# Minibinder design against a UPF0033 domain protein

The starting design was an 89-residue helical minibinder, modelled against a UPF0033 domain-containing protein from Alphaproteobacteria.

Target sequence: MRDDVEDDADSWRADRTLDARGLACPLPVLKARKWLVTMSAGETLLVEATDPMAAIDIPHLCQQDCHRLVRQERSADPGRPLLRFLIERGATAQPV

Starting design: SSNHLNRMSLRAQLKWVKGAIKLVKKLIKEKEEKRFDRESERLLNKMEKIFKKYEANEGKSKKKLRKIEKQFNKVYKKMLDFLAEFVPQ

Structure prediction before any mutation:
């Protein structure tokens, strides 16, 4: 019997989760950078944020530090939108 | 013109950093304020000097501009690492 009710939750599964909800710019991106530096290449980080600036800051971080932004979504709660970013730690040597 | 590979121009990154310094400063403890001000100011001054060098070389060799941009990016990353020291895990 097929059961597809859990597929959406599995698509956001990650090795680590950073809860940055309620944090204002620049905290979400600074925390994400701090965590990613300690992770191994290929490990995944889910970042959850509510500050709309994260939609600019997180993609910029991934581009600058050579991480893959695997998935990005803004979930609709009109009063409190949730931003989710699934990031794959890049293979590049650690920046100094 | 356009930094197609960079979503934020060097000027925009400098503006962002100035705002980030102010916001992180609101979160630091009073005992850290002098160290924070000294190092953030040192790094920011370095970024501004490199940015002025970038502006002075606009319209010249693309290779030289990329080298200056690389220098800017190194200090920008040091600034983000420094600011991150004051952010809880």
């Amino acid at each position: 019997m097929r059961d597809d009710v859990e597929d959406d939750a599995d698509s956001w599964r990650a090795d680590r989760t950073l809860d940055a909800r309620g944090l204002a710019c620049p905290l979400p991106v600074l925390k994400a950078r701090k965590w990613l530096v300690t992770m191994s290449a290929g490990e995944t980080l889910l970042v959850e944020a509510t500050d709309p600036m994260a939609a600019i800051d997180i993609p910029h971080l991934c581009q600058q530090d050579c991480h893959r932004l695997v998935r990005q979504e803004r979930s609709a709660d009109p009063g409190r939108p949730l931003l989710r970013f699934l990031i794959e730690r890049g293979a590049t040597a650690q920046p100094v | 013109s356009s930094n197609h590979l960079n979503r934020m121009s060097l000027r925009a990154q400098l503006k962002w950093v100035k705002g980030a310094i102010k916001l992180v400063k609101k979160l630091i403890k009073e005992k850290e304020e002098k160290r924070f001000d000294r190092e953030s100011e040192r790094l920011l001054n370095k970024m501004e000097k490199i940015f002025k060098k970038y502006e002075a070389n606009e319209g010249k060799s693309k290779k030289k501009l990329r080298k200056i941009e690389k220098q800017f990016n190194k200090v920008y990353k040091k600034m983000l690492d420094f600011l991150a020291e004051f952010v809880p895990q």

The binder sat on the target mainly through helices 1 and 3. Helix 1 gathered Trp16, Ala20, Leu23 and Val24 around target Pro26, with Trp16 also hydrogen-bonding to target Asp57. Helix 3 and the tail beyond it ran past target His60, Gln64, Leu30, Arg33 and Lys34. All structures and binding outcomes here were predicted by computation, not measured.

## 1. L5S + A20Y + L23F

Our calculations indicated that L5S + A20Y + L23F strongly disfavored complex formation. Binder Leu5, in the N-terminal loop, had no stable contact, while Ala20 and Leu23 lay against target Pro26. Two aromatic rings may have crowded that spot, but the variant had no reliable pose to show it.

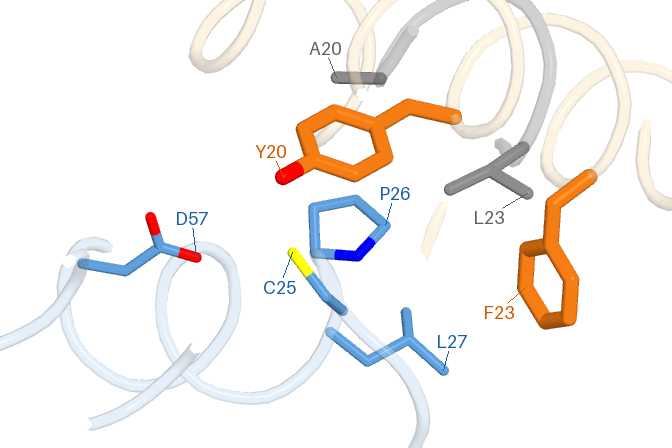
A20Y and L23F near target Cys25, Pro26, Leu27 and Asp57, with old side chains gray, new ones orange and target residues blue. The close-ups each come from a single predicted structure, whose polar contacts are dashed; the discussion ignores those that don't recur across predictions.

## 2. Q13L + L27V + L83D

The Q13L + L27V + L83D change was predicted to hurt binding badly, leaving no dependable pose. Binder Gln13 had touched target His60, binder Leu27 had met the target's own Leu27, and binder Leu83 had covered target Leu30. A charged aspartate against leucine was a plausible cause, though it was not tested alone.

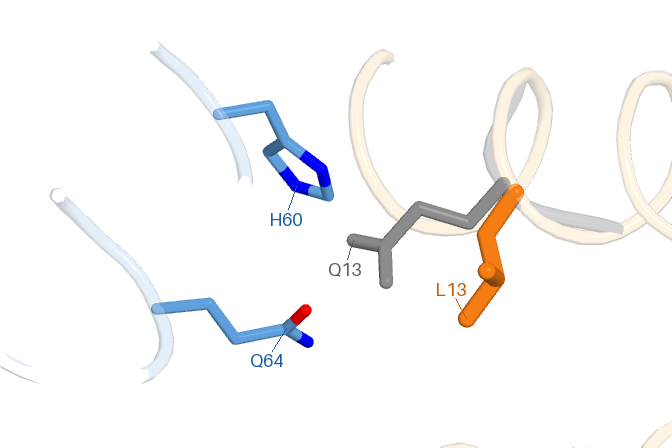
Q13L near target His60 and Gln64, with the variant overlaid on the earlier pose.

## 3. K77N + L80F + D81E

The K77N + L80F + D81E variant was expected to bind far less tightly than the working design. In helix 3, Lys77 had rested on target Gln64, Leu80 on target Leu30 and Arg33, and Asp81 had formed a salt bridge with that arginine. The variant could not be placed reliably, and no single mutation could be blamed.

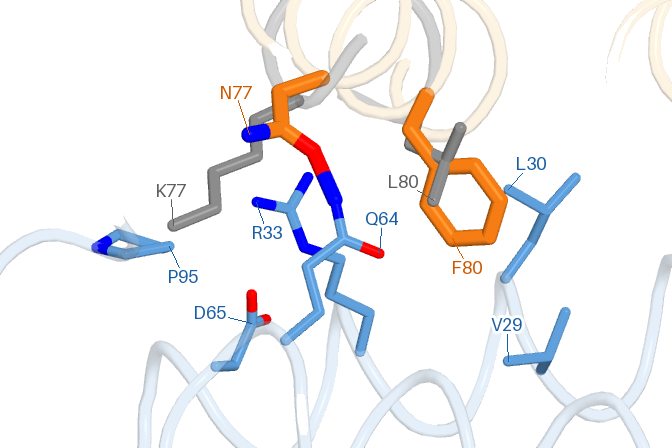
L80F and K77N near target Val29, Leu30, Arg33 and Gln64.

## 4. L23V

For mutant L23V, predicted binding was enhanced, and it became the working design. Valine kept the helix 1 contact with target Pro26, and binder Trp16 gained one with target Cys25. The shorter hydrophobic side chain may have let the helix settle closer to this target loop.

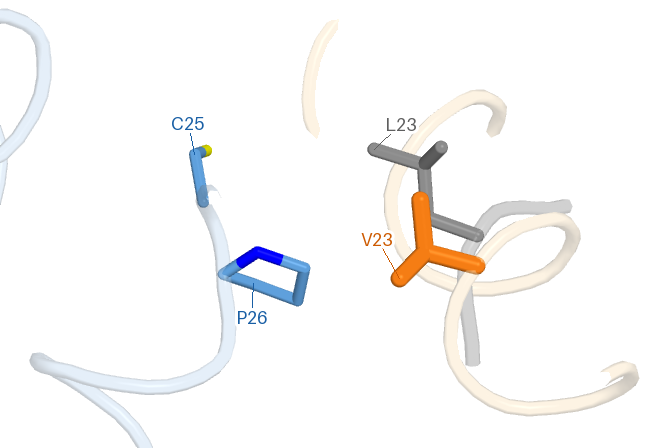
L23V beside target Cys25 and Pro26.

## 5. R7M + V24T + D81R

The modelled complex with R7M + V24T + D81R was much weaker than that of the working design and had no trustworthy pose. Binder Arg7 had lain on target Gln63, and Val24 had only grazed target Pro26 and Leu30. D81R replaced the salt-bridge partner of target Arg33 with a like charge, a possible but unisolated source of repulsion.

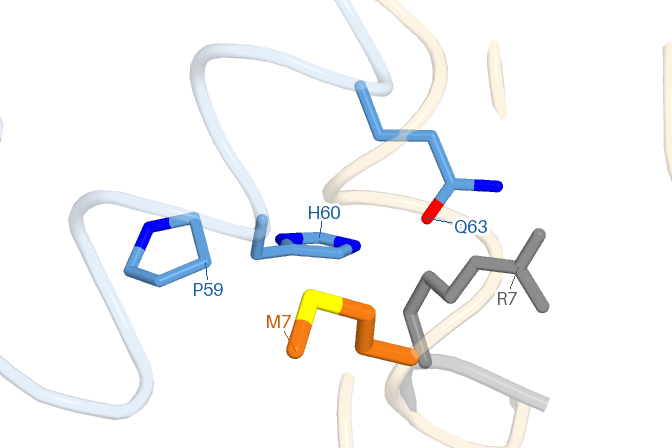
R7M near target Pro59, His60 and Gln63, with the variant overlaid on the earlier pose.

## 6. H4N + Y76F + A84T

With H4N + Y76F + A84T, predicted binding improved, and all three mutations were carried forward. Binder position 4 had no stable contact before or after. Phe76 gave up the tyrosine's hydrogen bond to target His60 but lay against both His60 and Gln64. Thr84 kept a backbone hydrogen bond with target Lys34 and added packing against it.

Binder Asn73 also gained a backbone hydrogen bond with target Gln64, while Leu80 left target Leu30. Better packing along helix 3 may have helped, but the credit belonged to the set.

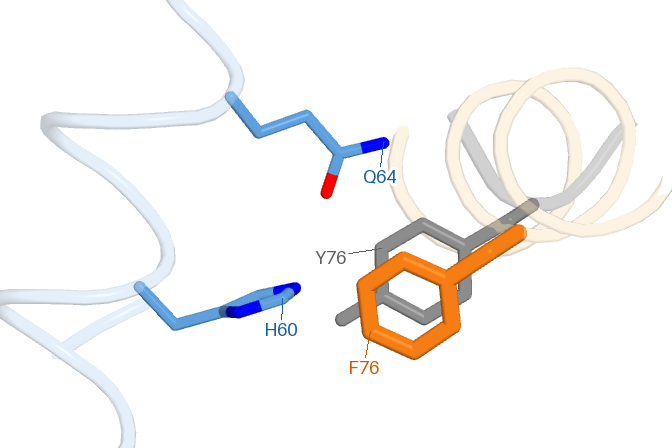
Y76F beside target His60 and Gln64.

## 7. F76P

Calculations showed F76P heavily disfavoring the complex. Where the phenyl ring had covered target His60 and Gln64, proline only brushed Gln64. Binder Asn6, Met8 and Asn73 lost their contacts with target Pro59, His60 and Gln64, respectively. Proline removed the aromatic surface and may also have distorted helix 3.

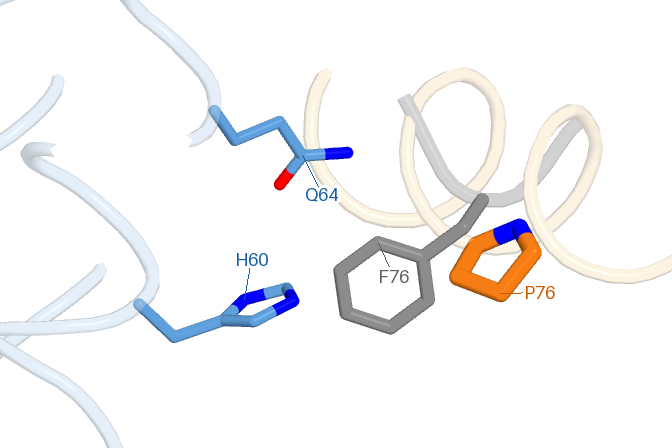
F76P beside target His60 and Gln64.

## 8. D81P

The D81P change was predicted to help binding and joined the working design. This helix 3 position traded its salt bridge with target Arg33 for packing against the same residue, so the charge pair was evidently dispensable.

The binder's N-terminal loop also rearranged. Asn4 came to rest on target His60 and hydrogen-bonded to Gln63, and Leu5 reached target Ile56. Binder Asn6 left target Pro59, and Met8 left target Ile56 and His60. The gain may have come partly from this reseating.

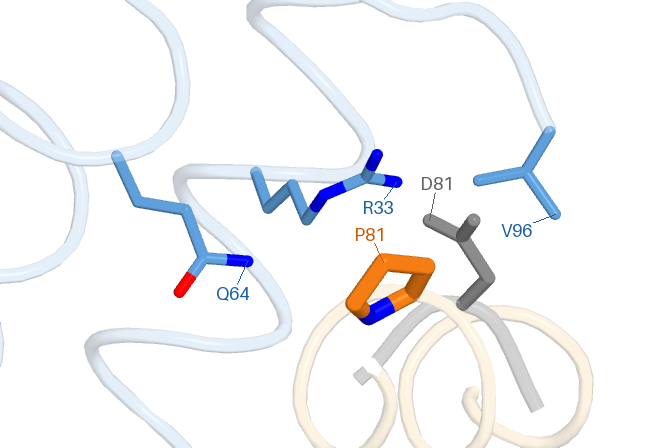
D81P near target Arg33, Gln64 and Val96.

## 9. I28V

The I28V variant was expected to bind much more weakly than the working design, and no convincing pose emerged. Binder Ile28, in the loop after helix 1, had no stable target contact. The contacts did not explain the loss.

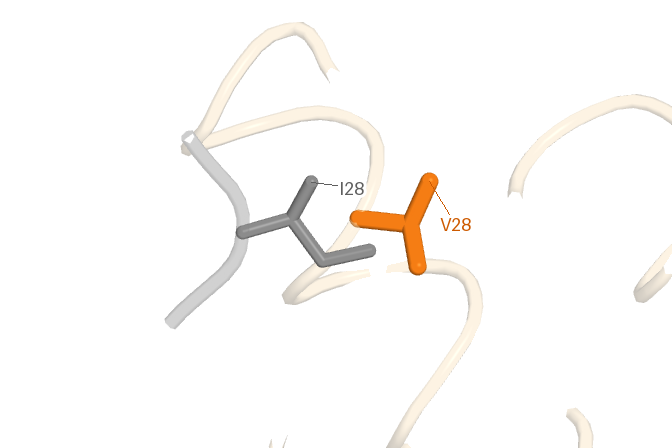
I28V overlaid on the earlier pose, with no target residue close enough to draw.

## 10. S2P

For mutant S2P, computed binding was roughly preserved, and the working design stayed as it was. Binder Ser2 had made no lasting contact, and proline only skimmed target Ile56, while binder Leu80 lost contact with target His60. The tip of the chain seemed to contribute little.

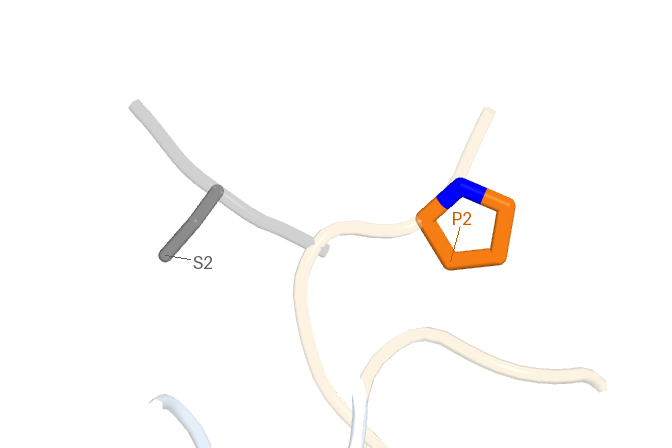
S2P with the old binder overlaid on the new pose and no target residue close enough to draw.

## 11. E33L

The complex with E33L was predicted to be far weaker than that of the working design, with no reliable pose. Binder Glu33, in helix 2, had no regular contact with the target, so the interface offered no explanation. An effect on the binder's own fold was possible.

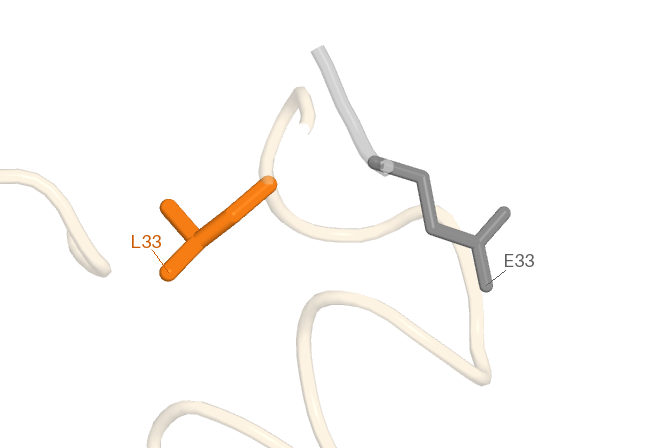
E33L overlaid on the earlier pose, with no target residue close enough to draw.

## 12. E85P

With E85P, predicted binding deteriorated sharply. Binder Glu85, late in helix 3, had leaned on target Val96, whereas proline only grazed target Lys34. Binder Phe76 gained packing on target His60, but Asn4 and Asn6 lost theirs, and Asn4's hydrogen bond to target Gln63 went too. Proline here may have shifted the binder enough to release its N-terminal loop.

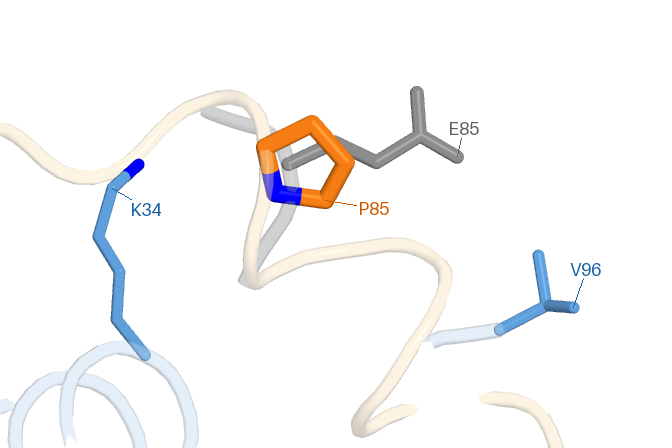
E85P near target Lys34 and Val96.

## 13. W16L

Our calculations indicated that W16L greatly disfavored complex formation, leaving no credible pose. Binder Trp16 had packed against target Cys25 and Pro26 and hydrogen-bonded to Asp57. Leucine has neither the broad ring nor a side-chain hydrogen-bond donor, and either loss could have mattered.

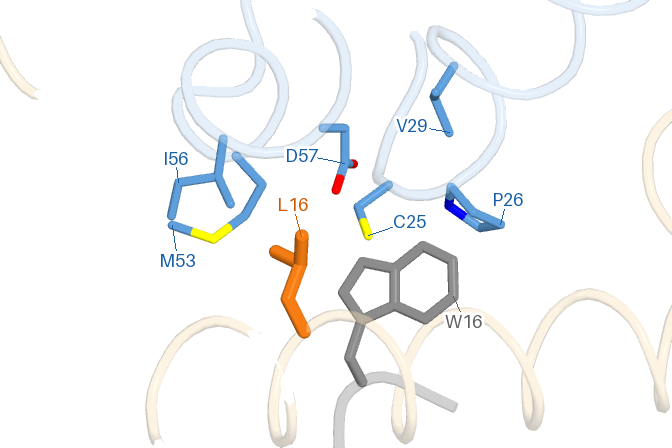
W16L near target Cys25, Pro26, Val29 and Asp57.

## 14. N4E + E85R + V87L

The N4E + E85R + V87L change was computed to hurt binding severely, and its pose was uncertain. Binder Asn4 had engaged target His60 and Gln63, and Glu85 had touched target Val96. Val87, in the tail, had rested on target Leu30, with a backbone hydrogen bond to Lys34. Arginine near this basic patch might have been unfavorable, but the three effects could not be separated.

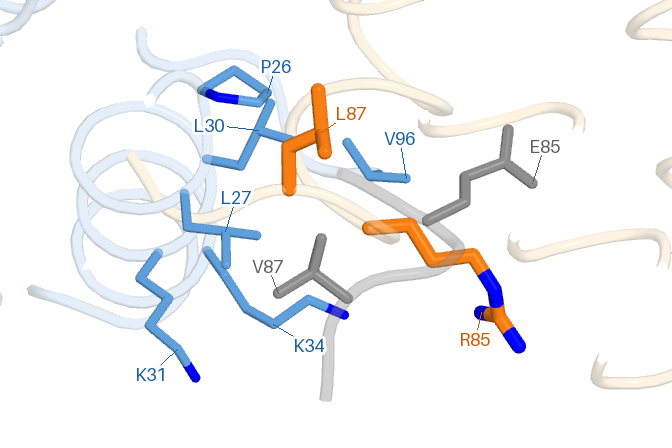
V87L and E85R near target Leu30, Lys31, Lys34 and Val96, with the variant overlaid on the earlier pose.

## 15. N3I + N4S + V24E

The N3I + N4S + V24E variant was expected to bind far less tightly than the working design and could not be placed with confidence. Binder Asn3 had only brushed target Ala55, Ile56 and Pro59. Serine may have been too short to replace Asn4 at target His60 and Gln63. Alternatively, V24E may have brought a charge too near the nonpolar target Pro26 and Leu30, which valine had lightly touched.

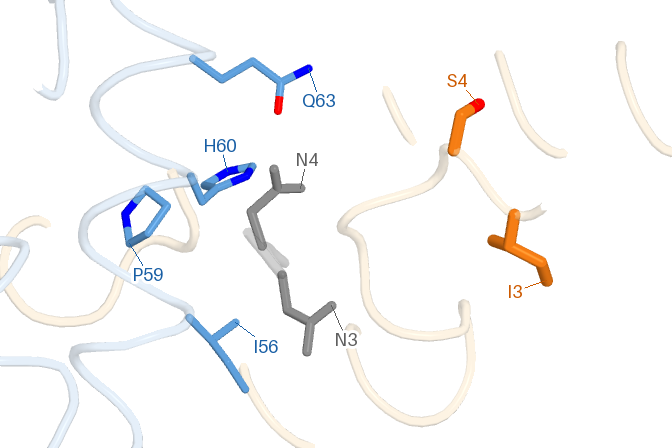
N4S and N3I near target Ile56, Pro59, His60 and Gln63, with the variant overlaid on the earlier pose.

## 16. F76K

For mutant F76K, predicted binding was greatly diminished, with no dependable pose. Binder Phe76 by now only grazed target His60, so lost contact alone explained little. With tyrosine and phenylalanine accepted but proline and lysine not, an aromatic ring may also have supported the binder's own packing.

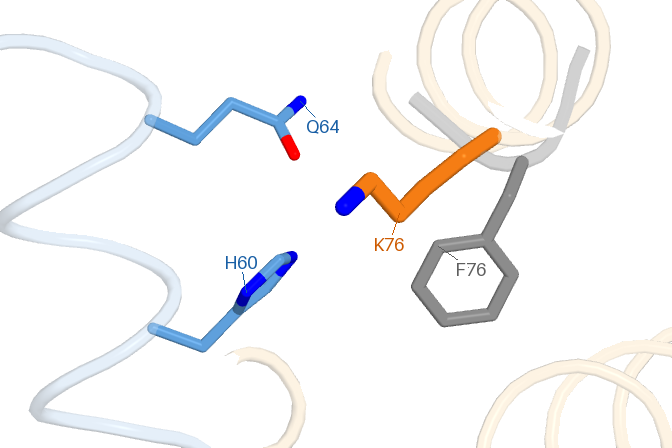
F76K near target His60 and Gln64, with the variant overlaid on the earlier pose.

## 17. L80R

The modelled complex with L80R was much weaker than that of the working design, and its pose was unreliable. Binder Leu80 had nestled against target His60 and Leu61. A long, charged side chain probably suited this partly hydrophobic site poorly, especially with target Arg33 nearby.

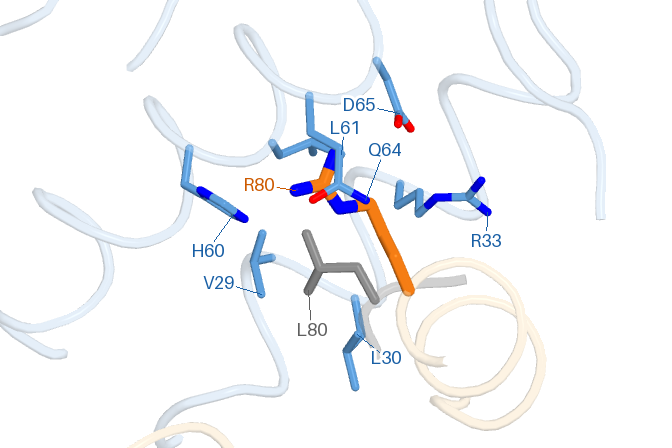
L80R near target Arg33, His60, Leu61 and Gln64, with the variant overlaid on the earlier pose.

## 18. L5Q

With L5Q, predicted binding fell steeply. Binder Leu5 had packed against target Ile56 and His60, whereas glutamine held no stable contact. Binder Asn4 and Asn6 also left target His60, and the hydrogen bond to target Gln63 disappeared. Leucine appeared to be the loop's hydrophobic anchor in this pose.

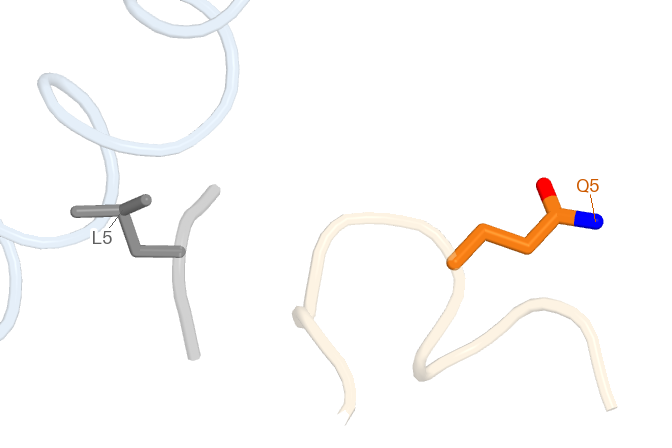
L5Q with the old binder overlaid on the new pose and no target residue close enough to draw.

## The best design and what the target favored

Design 8 was the best overall, carrying H4N + L23V + Y76F + D81P + A84T. It was predicted to bind far better than the starting design, with a confidently modelled interface.

Final design: SSNNLNRMSLRAQLKWVKGAIKVVKKLIKEKEEKRFDRESERLLNKMEKIFKKYEANEGKSKKKLRKIEKQFNKVFKKMLPFLTEFVPQ

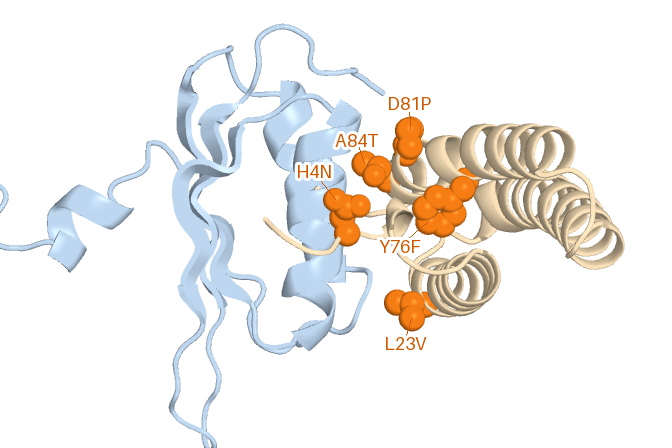
The whole final complex, with the target pale blue, the binder pale orange and side chains that differ from the start as orange spheres.

Around target Cys25, Pro26 and Leu27, the predictions favored binder Trp16, with its hydrogen bond to target Asp57, beside small nonpolar residues such as Ala20 and Val23. Around target Ile56, His60 and Leu61, they favored leucines at binder positions 5 and 80 and an aromatic ring at 76. Binder Asn4 and Lys77 added hydrogen bonds with target Gln63 and Gln64, the latter through the backbone.

At target Arg33, packing by binder Pro81 was preferred to the aspartate salt bridge. Binder Thr84 and Val87 made backbone hydrogen bonds with target Lys34, Leu83 and Val87 covered target Leu30, and Glu85 met target Val96. Most of these positions were never varied alone.

The predictions argued against replacing Trp16 with leucine, putting glutamine at binder position 5 or positive charges at 76 or 80, and placing proline at 76 or 85. They also favored keeping binder Ile28 and Glu33, although neither made steady contact with the target.